# Antibody Fv variants against a Corallococcus SRPBCC family protein

The target was an SRPBCC family protein from Corallococcus: MAEAYASQLIQAPADVVWDRVGGFDSLPRWHPGVVSSERVTRPDSGLLRRLTTRDGEVYLEARLAYDSNARSYAYEMVEGPLPVRDYVAKLRVTPVTATGQTFVEWHATFRLAPGHEGEAAALSQWIREEFFARGLRGLAHTFLPPPPRVPAPELEWRR

The starting Fv, with VH and VL each numbered sequentially, was: VH: QVQLVQSGAEVKKPGASVKVSCKASGYKKFSNVIHWVRQAPGQGLEWMGYISINQGRTKYAQNFQDRVTMTRDTSISTAYMELSRLRSDDTAVYYCARFESTFFLEEKSYWGQGTTVTVSS VL: DIVMSQSPSSLSASVGDRVTITCKSSQSLYSEDAQLYTLAWYQQKPGKSPKLLIYWADILESGVPDRFSGSGSGTDFTLTISSLQPEDFATYYCQQMDVSRTFGQGTKLEIK

The two are predicted to dock like this:
Amino acid sequence: MAEAYASQLIQAPADVVWDRVGGFDSLPRWHPGVVSSERVTRPDSGLLRRLTTRDGEVYLEARLAYDSNARSYAYEMVEGPLPVRDYVAKLRVTPVTATGQTFVEWHATFRLAPGHEGEAAALSQWIREEFFARGLRGLAHTFLPPPPRVPAPELEWRR
Amino acid sequence: QVQLVQSGAEVKKPGASVKVSCKASGYKKFSNVIHWVRQAPGQGLEWMGYISINQGRTKYAQNFQDRVTMTRDTSISTAYMELSRLRSDDTAVYYCARFESTFFLEEKSYWGQGTTVTVSS
Amino acid sequence: DIVMSQSPSSLSASVGDRVTITCKSSQSLYSEDAQLYTLAWYQQKPGKSPKLLIYWADILESGVPDRFSGSGSGTDFTLTISSLQPEDFATYYCQQMDVSRTFGQGTKLEIK
């Protein structure tokens, strides 16, 4: 069983962070590697998302669990370019009560597809860096004042 | 480390087809999308479409939808672009390319050496 | 498909001149999640493959001289060369950076 894990401290309250990430369709609004997320319905399946990444790959993922009180959700990969099976991931948003900041974690466990067993370390690193860490850093960036916003050339925030 | 190596020049008659190959190597073995871009002599870059080598998924530019077919061979990490019913104005250099984002918003662009296709009657 | 239109189609300038090339897209290129514009600029010299100069409208690629700069928002974008050098004669293309990587028709820059 291989794993990938990343975490990020966010300079915002946990409820605000959860409003940004908790929707299963939310990734294009905060993950810089994801261009679109479309809701998909299949017979006998719950909620699915079809993600298109900026480099053109497509991932189909099914939500397994959702808990707004615990500010977490879990999902599995149904289709995608990665040589995985039994891929399950969880996103969790936790308040840091001492500071009012938020700790966000993204964790996956998976097995390698037959014939790819030797790729575990490389794939774990790729998922951690290209999906989880990149996404969480993008999320953190959305809580900083943006320099430009459509369509104004001057900075959004006022001095 | 990322490398795109294309097949050699082709000379074709109008009405024929041409199939250009692009062998990809490098870091991003878990994401491998190859775009095709052509450039006629003295003209601009024209995006033709892409294929995911891993998934076989394609998207074609509207102008090429009825004549282009993109395929791949995952075992040798190679993409193919086939253009059918060739015309003299299909004479061009055909590039394969990779466009990737790496850590946090950084963009990279990798291009094959180009394949000259000449269509003459 | 997003249409990218460049202006001018060609221009001639002398070494040391300030040069401006414009690009207009058929729809906004704003990315809400990145809070940046999905617009790239490429340079191509004869017989060579294109070279990325600028991405996200205004971020220089590593190794690109700082005389190159990008600007713009919404649908209107500009590439500026602040002091033209002999090695800068080339054709310049804007590109939208979404999945369907369409290009402008190009601007040929000739050095007098």

All structures and changes in binding described here were computed predictions, not measurements.

## The VH loops near target Val58 and Arg134

The first step, VH R57W in CDR-H2, was predicted to bind far worse than the starting design, which remained the incumbent. VH Arg57 had rested against target Val58, whereas the tryptophan variant could not be placed reliably on the target. A bulky, rigid ring may fit poorly here, though no dependable contacts were available to show why.

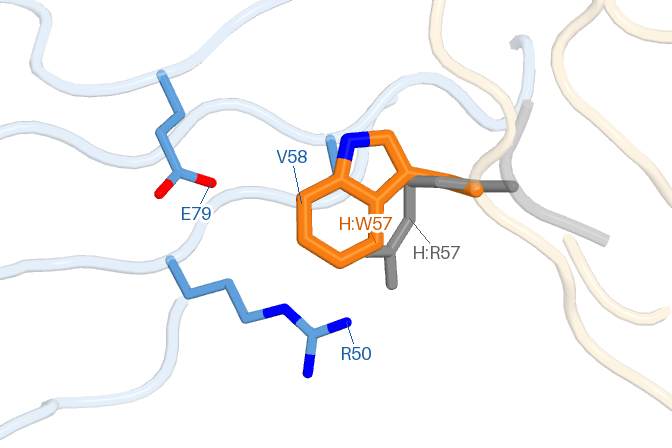
VH R57W is shown near target Arg50, Val58 and Glu79, with the old side chain gray, the new one orange and target residues blue. The close-ups each come from a single predicted structure, whose polar contacts are dashed; the text follows the consensus of the predictions, so the two can differ.

VH S101D, in CDR-H3, was predicted to be harmful and was dropped. The serine had made a backbone hydrogen bond to target Arg134, and the aspartate formed salt bridges with target Arg54 and Arg134. Such pairs look attractive, but they may not have repaid the cost of stripping water from the charged groups.

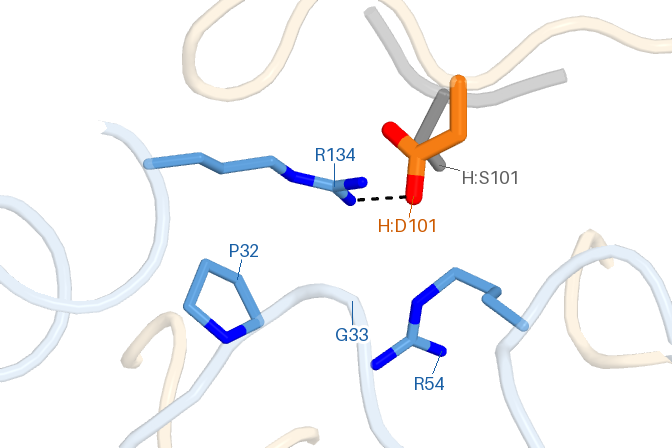
VH S101D is shown with target Arg54 and Arg134.

VH Y50S, in CDR-H2, left predicted binding about the same and was not kept. The tyrosine had only grazed target Gly56, and the serine found no stable partner. A salt bridge between VL Asp98 and target Arg54 also disappeared, suggesting that neither it nor the ring was essential.

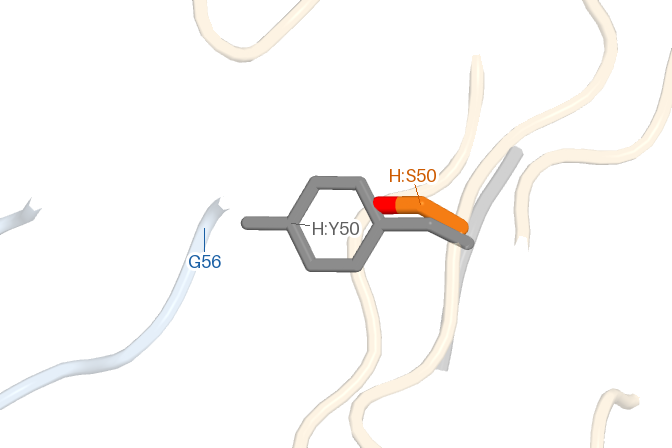
VH Y50S is shown beside target Gly56.

## CDR-L3 and target Val35

With VL V99P, the Fv was predicted to bind better, and this variant became the incumbent. Valine had contacted target Val35, while proline reached both Val35 and Gly56. In CDR-H3, VH Ser101 gained packing against target Arg54, and VH Phe103 gained a backbone hydrogen bond to target Arg134. Proline restricts the backbone, so it may have settled CDR-L3 into a shape that also seated the neighboring loop.

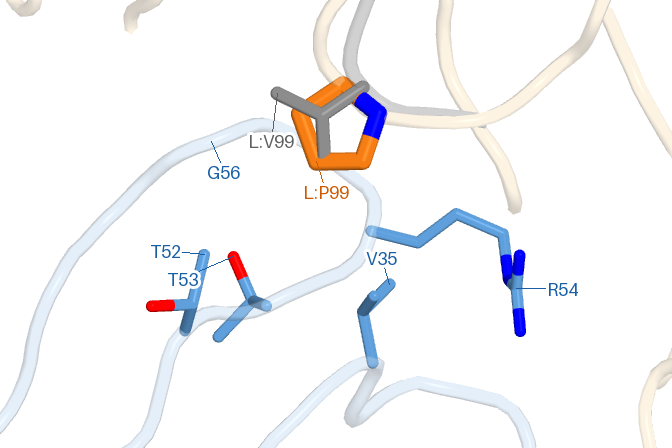
VL V99P is shown with target Val35, Arg54 and Gly56.

## CDR-H1 and target Trp126

VH F30I was predicted to be very harmful and was discarded. Phenylalanine had lain against a hydrophobic patch formed by target Leu82, Pro83, Ala122, Leu123 and Trp126. With isoleucine, no trustworthy arrangement of the complex emerged. Hydrophobicity alone seemed insufficient, perhaps because a shorter, branched side chain cannot cover the patch as a flat ring does.

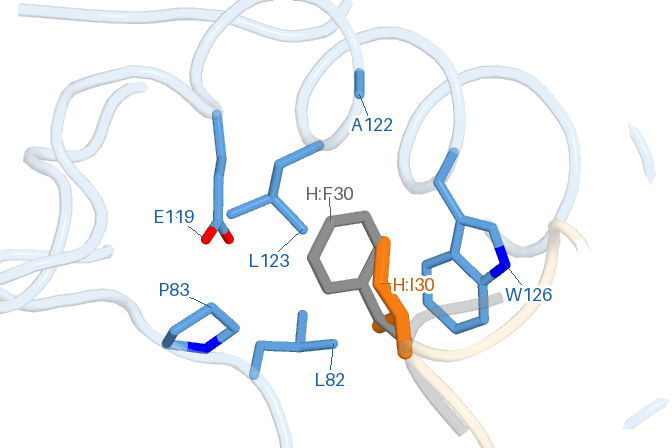
VH F30I is shown among target Leu82, Pro83, Leu123 and Trp126.

The next step, VH K28N, was predicted to be harmless, and the incumbent stood. Although the lysine had paired with target Glu130 in the starting design, in the incumbent it merely brushed target Trp126, as did the asparagine. Elsewhere, VH Arg57 lost a salt bridge to target Glu79 and VH Phe104 lost contact with target Gly138, at no evident cost.

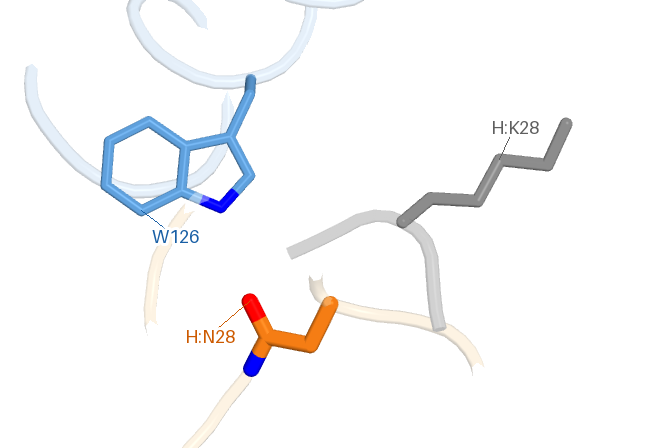
VH K28N is shown beside target Trp126.

## CDR-H3 and the helix bearing target Arg134

VH S101D, now made alongside VL Pro99, was predicted to bind far worse and was rejected. Aspartate preserved the packing against target Arg54, but exchanged the serine's backbone hydrogen bonds to target Asp55 and Arg134 for salt bridges to Arg54 and Arg134. VH Phe103 also lost its backbone bond to target Arg134, and VH Phe104 left target His141. Both attempts suggested that a small neutral residue suited this site better than a complementary charge.

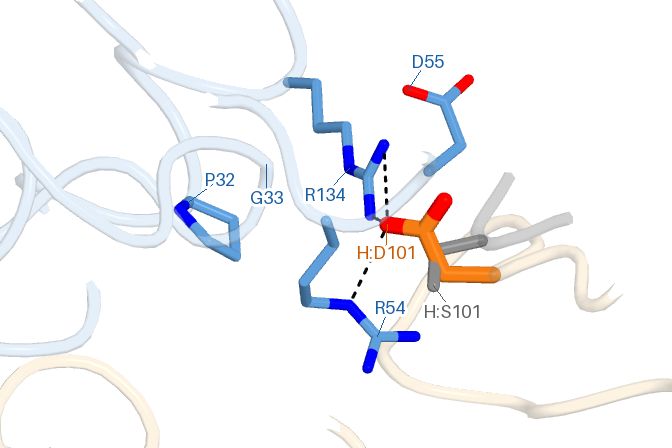
VH S101D is shown with target Arg54, Asp55 and Arg134.

VH F103K was predicted to bind far better and was carried forward. The backbone hydrogen bond to target Arg134 persisted and was joined by one to target Glu130, while VL Asp33 lost contact with target Pro28. Lysine may have suited this charged helix better than an aromatic ring, letting the loop backbone approach it. No salt bridge from the lysine appeared, however, and the contacts only partly explained so large a gain.

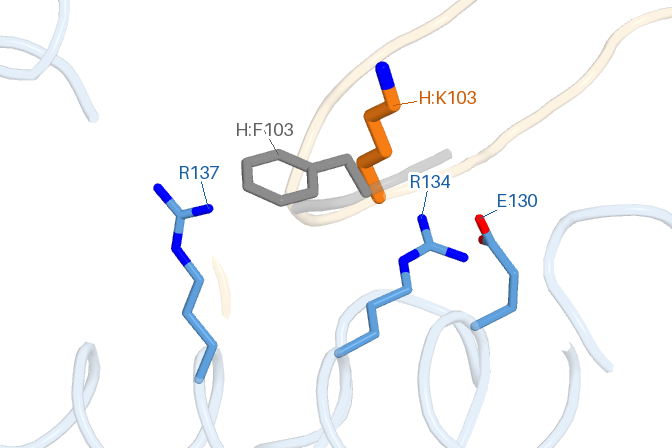
VH F103K is shown with target Glu130, Arg134 and Arg137.

## The hydrophobic patch facing CDR-H1

Predicted binding was essentially unchanged by VH F30Y, so phenylalanine stayed. Tyrosine retained the contacts with target Pro83, Leu123 and Trp126, traded Ala122 for Leu82, and hydrogen-bonded to target Glu119. VL Asp33 meanwhile lost contact with target Pro32. Set beside the isoleucine result, this pointed to the aromatic ring as the important feature, with no net benefit from the hydroxyl.

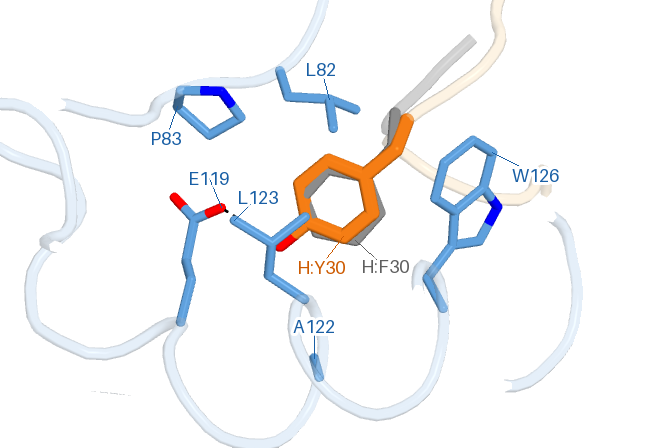
VH F30Y is shown with target Pro83, Glu119, Leu123 and Trp126.

## The VL loops along target Pro28 to Val35

VL D98W, in CDR-L3, was predicted to be neutral and was not retained. The aspartate's salt bridge to target Arg54 gave way to tryptophan packing against target Val35. Contacts of VH Val33 with target Gly56 and of VL Asp33 with target Pro32 were lost as well. The new nonpolar contact may have roughly offset these losses.

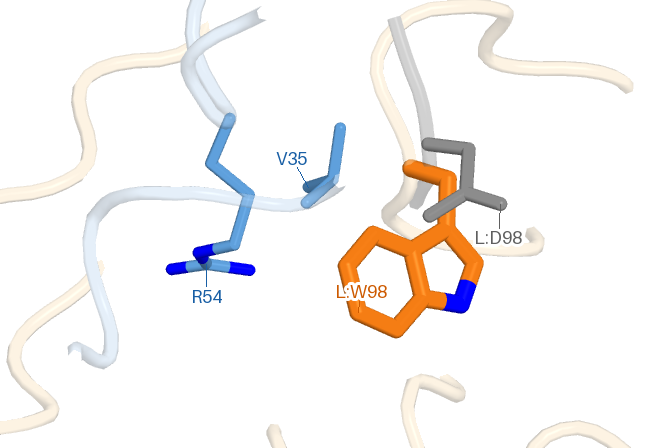
VL D98W is shown with target Val35 and Arg54.

The CDR-L1 substitution VL D33A was predicted to be helpful and entered the incumbent. Aspartate had lain against target Trp30, His31 and Pro32. Alanine kept Trp30 and His31 and formed a hydrogen bond between its own backbone and that of target Arg29, against which VL Glu32 now packed. Removing a carboxylate that had no salt bridge probably let the main chains meet more easily.

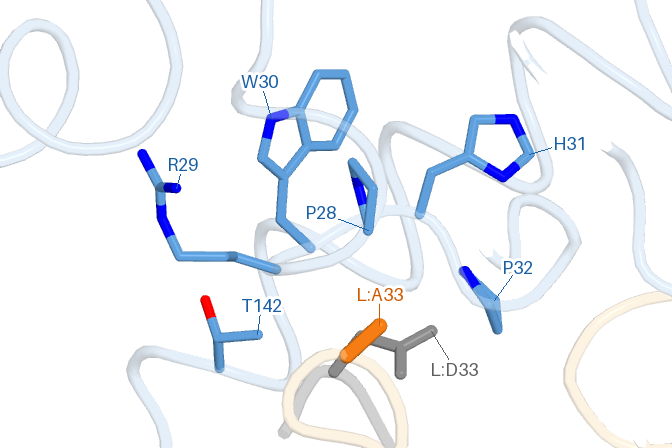
VL D33A is shown with target Arg29, Trp30, His31 and Pro32.

## The VH loops along target Gly56 to Val58

VH Y50F made no appreciable difference to predicted binding, and tyrosine remained. Its packing against target Gly56 dwindled to a glancing contact with phenylalanine. Like the earlier serine variant, this implied that the position contributed little.

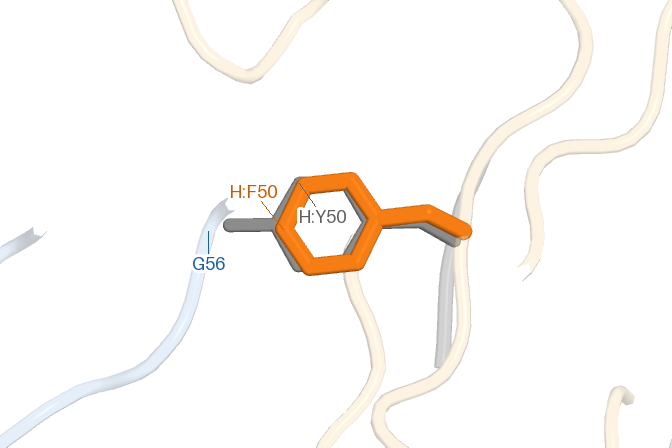
VH Y50F is shown beside target Gly56.

The charge reversal VH R57E was predicted to be harmless, leaving the incumbent in place. Glutamate gave up the arginine's contact with target Val58 and only skimmed target Arg50. Neither that packing nor a positive charge appeared necessary.

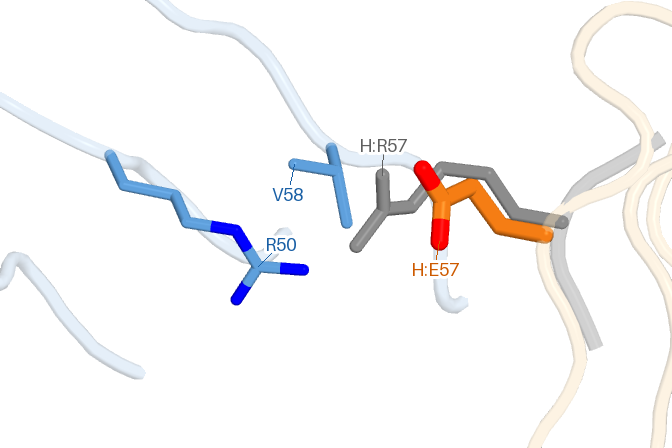
VH R57E is shown with target Arg50 and Val58.

VH S52D, in CDR-H2, was predicted to bind about as well as the incumbent and was not adopted. It replaced a hydrogen bond to target Glu57 with a negative charge close to that glutamate. VH Asn32 lost its backbone bond to Glu57, and VH Val33 lost its packing against target Gly56 and Glu57. A new hydrogen bond from VH Ser31 to Glu57 may have compensated, but the contacts did not readily explain the tolerance.

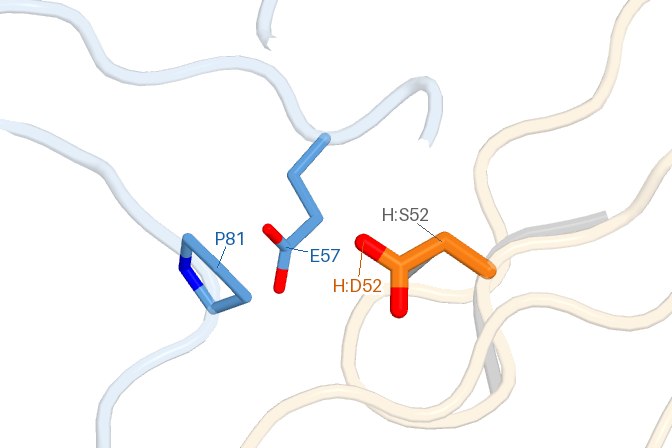
VH S52D is shown with target Glu57 and Pro81.

For VH S31T, in CDR-H1, the prediction was little change, and serine was kept. Its hydrogen bond to target Asp55 was replaced by threonine packing against target Glu57, Pro81 and Trp126, while VH Phe30 gained contact with target Glu119. The added packing apparently balanced the lost polar bond.

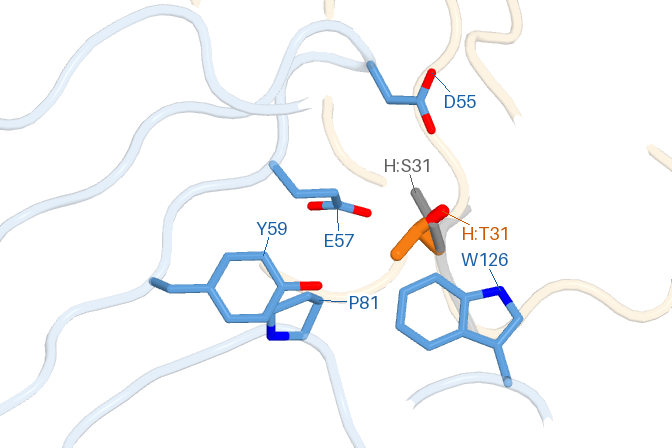
VH S31T is shown with target Asp55, Glu57, Pro81 and Trp126.

VH R57N was predicted to be neither helpful nor harmful and was set aside. Asparagine hydrogen-bonded to the backbone of target Gly56, in place of the arginine's packing against Val58. Arginine, glutamate and asparagine thus all served, suggesting that tryptophan's difficulty lay in its bulk or hydrophobicity.

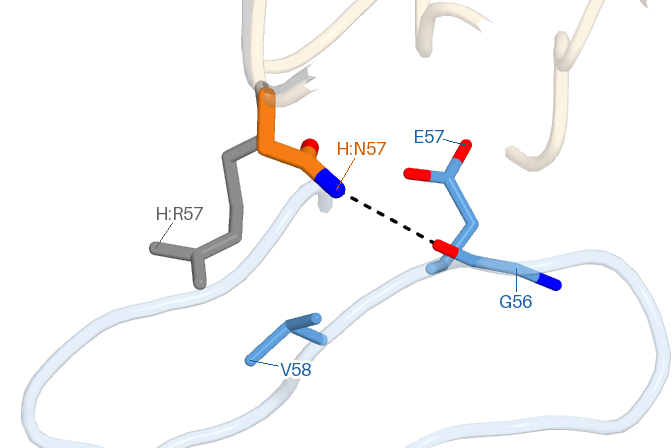
VH R57N is shown with target Gly56, Glu57 and Val58.

## CDR-L1 beside target Pro28 and Arg29

VL A33G left predicted binding about level, and alanine stayed. Glycine lost the packing against target Trp30 and His31, and its main-chain hydrogen bond moved from target Arg29 to Pro28. VL Gln35 gained contact with target Thr142, while VL Ala34 lost a backbone bond to target His141. The earlier gain here therefore probably owed more to removing aspartate than to alanine's methyl group.

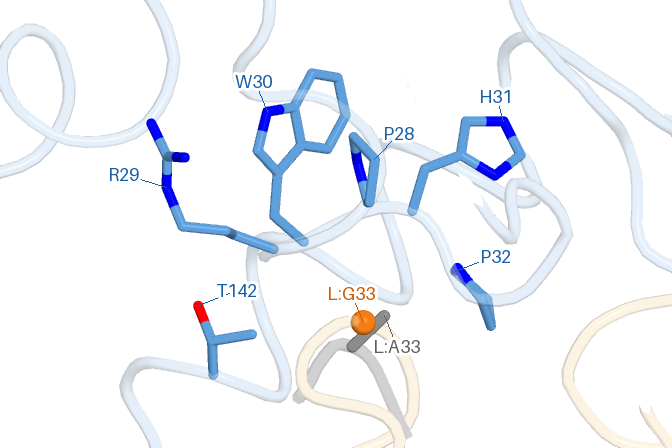
VL A33G is shown with target Pro28, Arg29, Trp30 and His31.

## The whole interface

The best design carried VH F103K with VL D33A+V99P and was predicted to bind far better than the start: VH: QVQLVQSGAEVKKPGASVKVSCKASGYKKFSNVIHWVRQAPGQGLEWMGYISINQGRTKYAQNFQDRVTMTRDTSISTAYMELSRLRSDDTAVYYCARFESTKFLEEKSYWGQGTTVTVSS VL: DIVMSQSPSSLSASVGDRVTITCKSSQSLYSEAAQLYTLAWYQQKPGKSPKLLIYWADILESGVPDRFSGSGSGTDFTLTISSLQPEDFATYYCQQMDPSRTFGQGTKLEIK

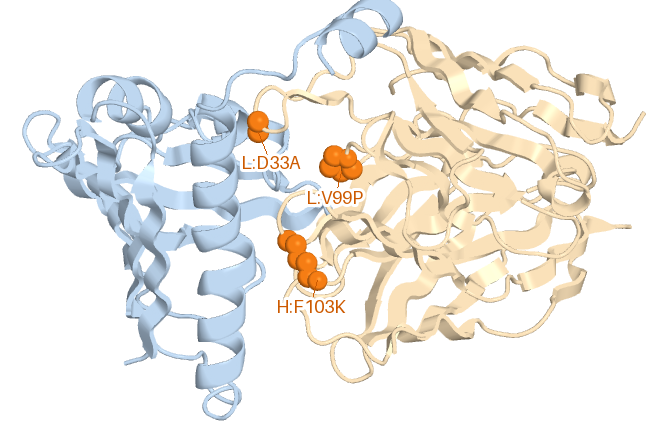
The final complex is shown with the target pale blue, the Fv pale orange and the side chains that differ from the start as orange spheres.

The predictions favored an aromatic ring, phenylalanine or tyrosine, at VH position 30, over target Pro83, Leu123 and Trp126. In CDR-H3 they favored a small, neutral Ser101 and a flexible, charged Lys103, with backbone hydrogen bonds to target Asp55, Glu130 and Arg134. VH Phe104 covered target Pro32, Arg137, Gly138 and His141, although it was never varied. In VL, they favored proline at position 99, against target Val35 and Gly56, and a small uncharged residue at position 33, close to the target backbone.

VH positions 28, 31, 50 and 52 and VL position 98 tolerated the substitutions tried, and VH position 57 accepted polar residues regardless of charge. The choices to avoid, as predicted, were tryptophan at VH 57, isoleucine in place of the ring at VH 30, and aspartate at VH 101, despite the salt bridges it could form.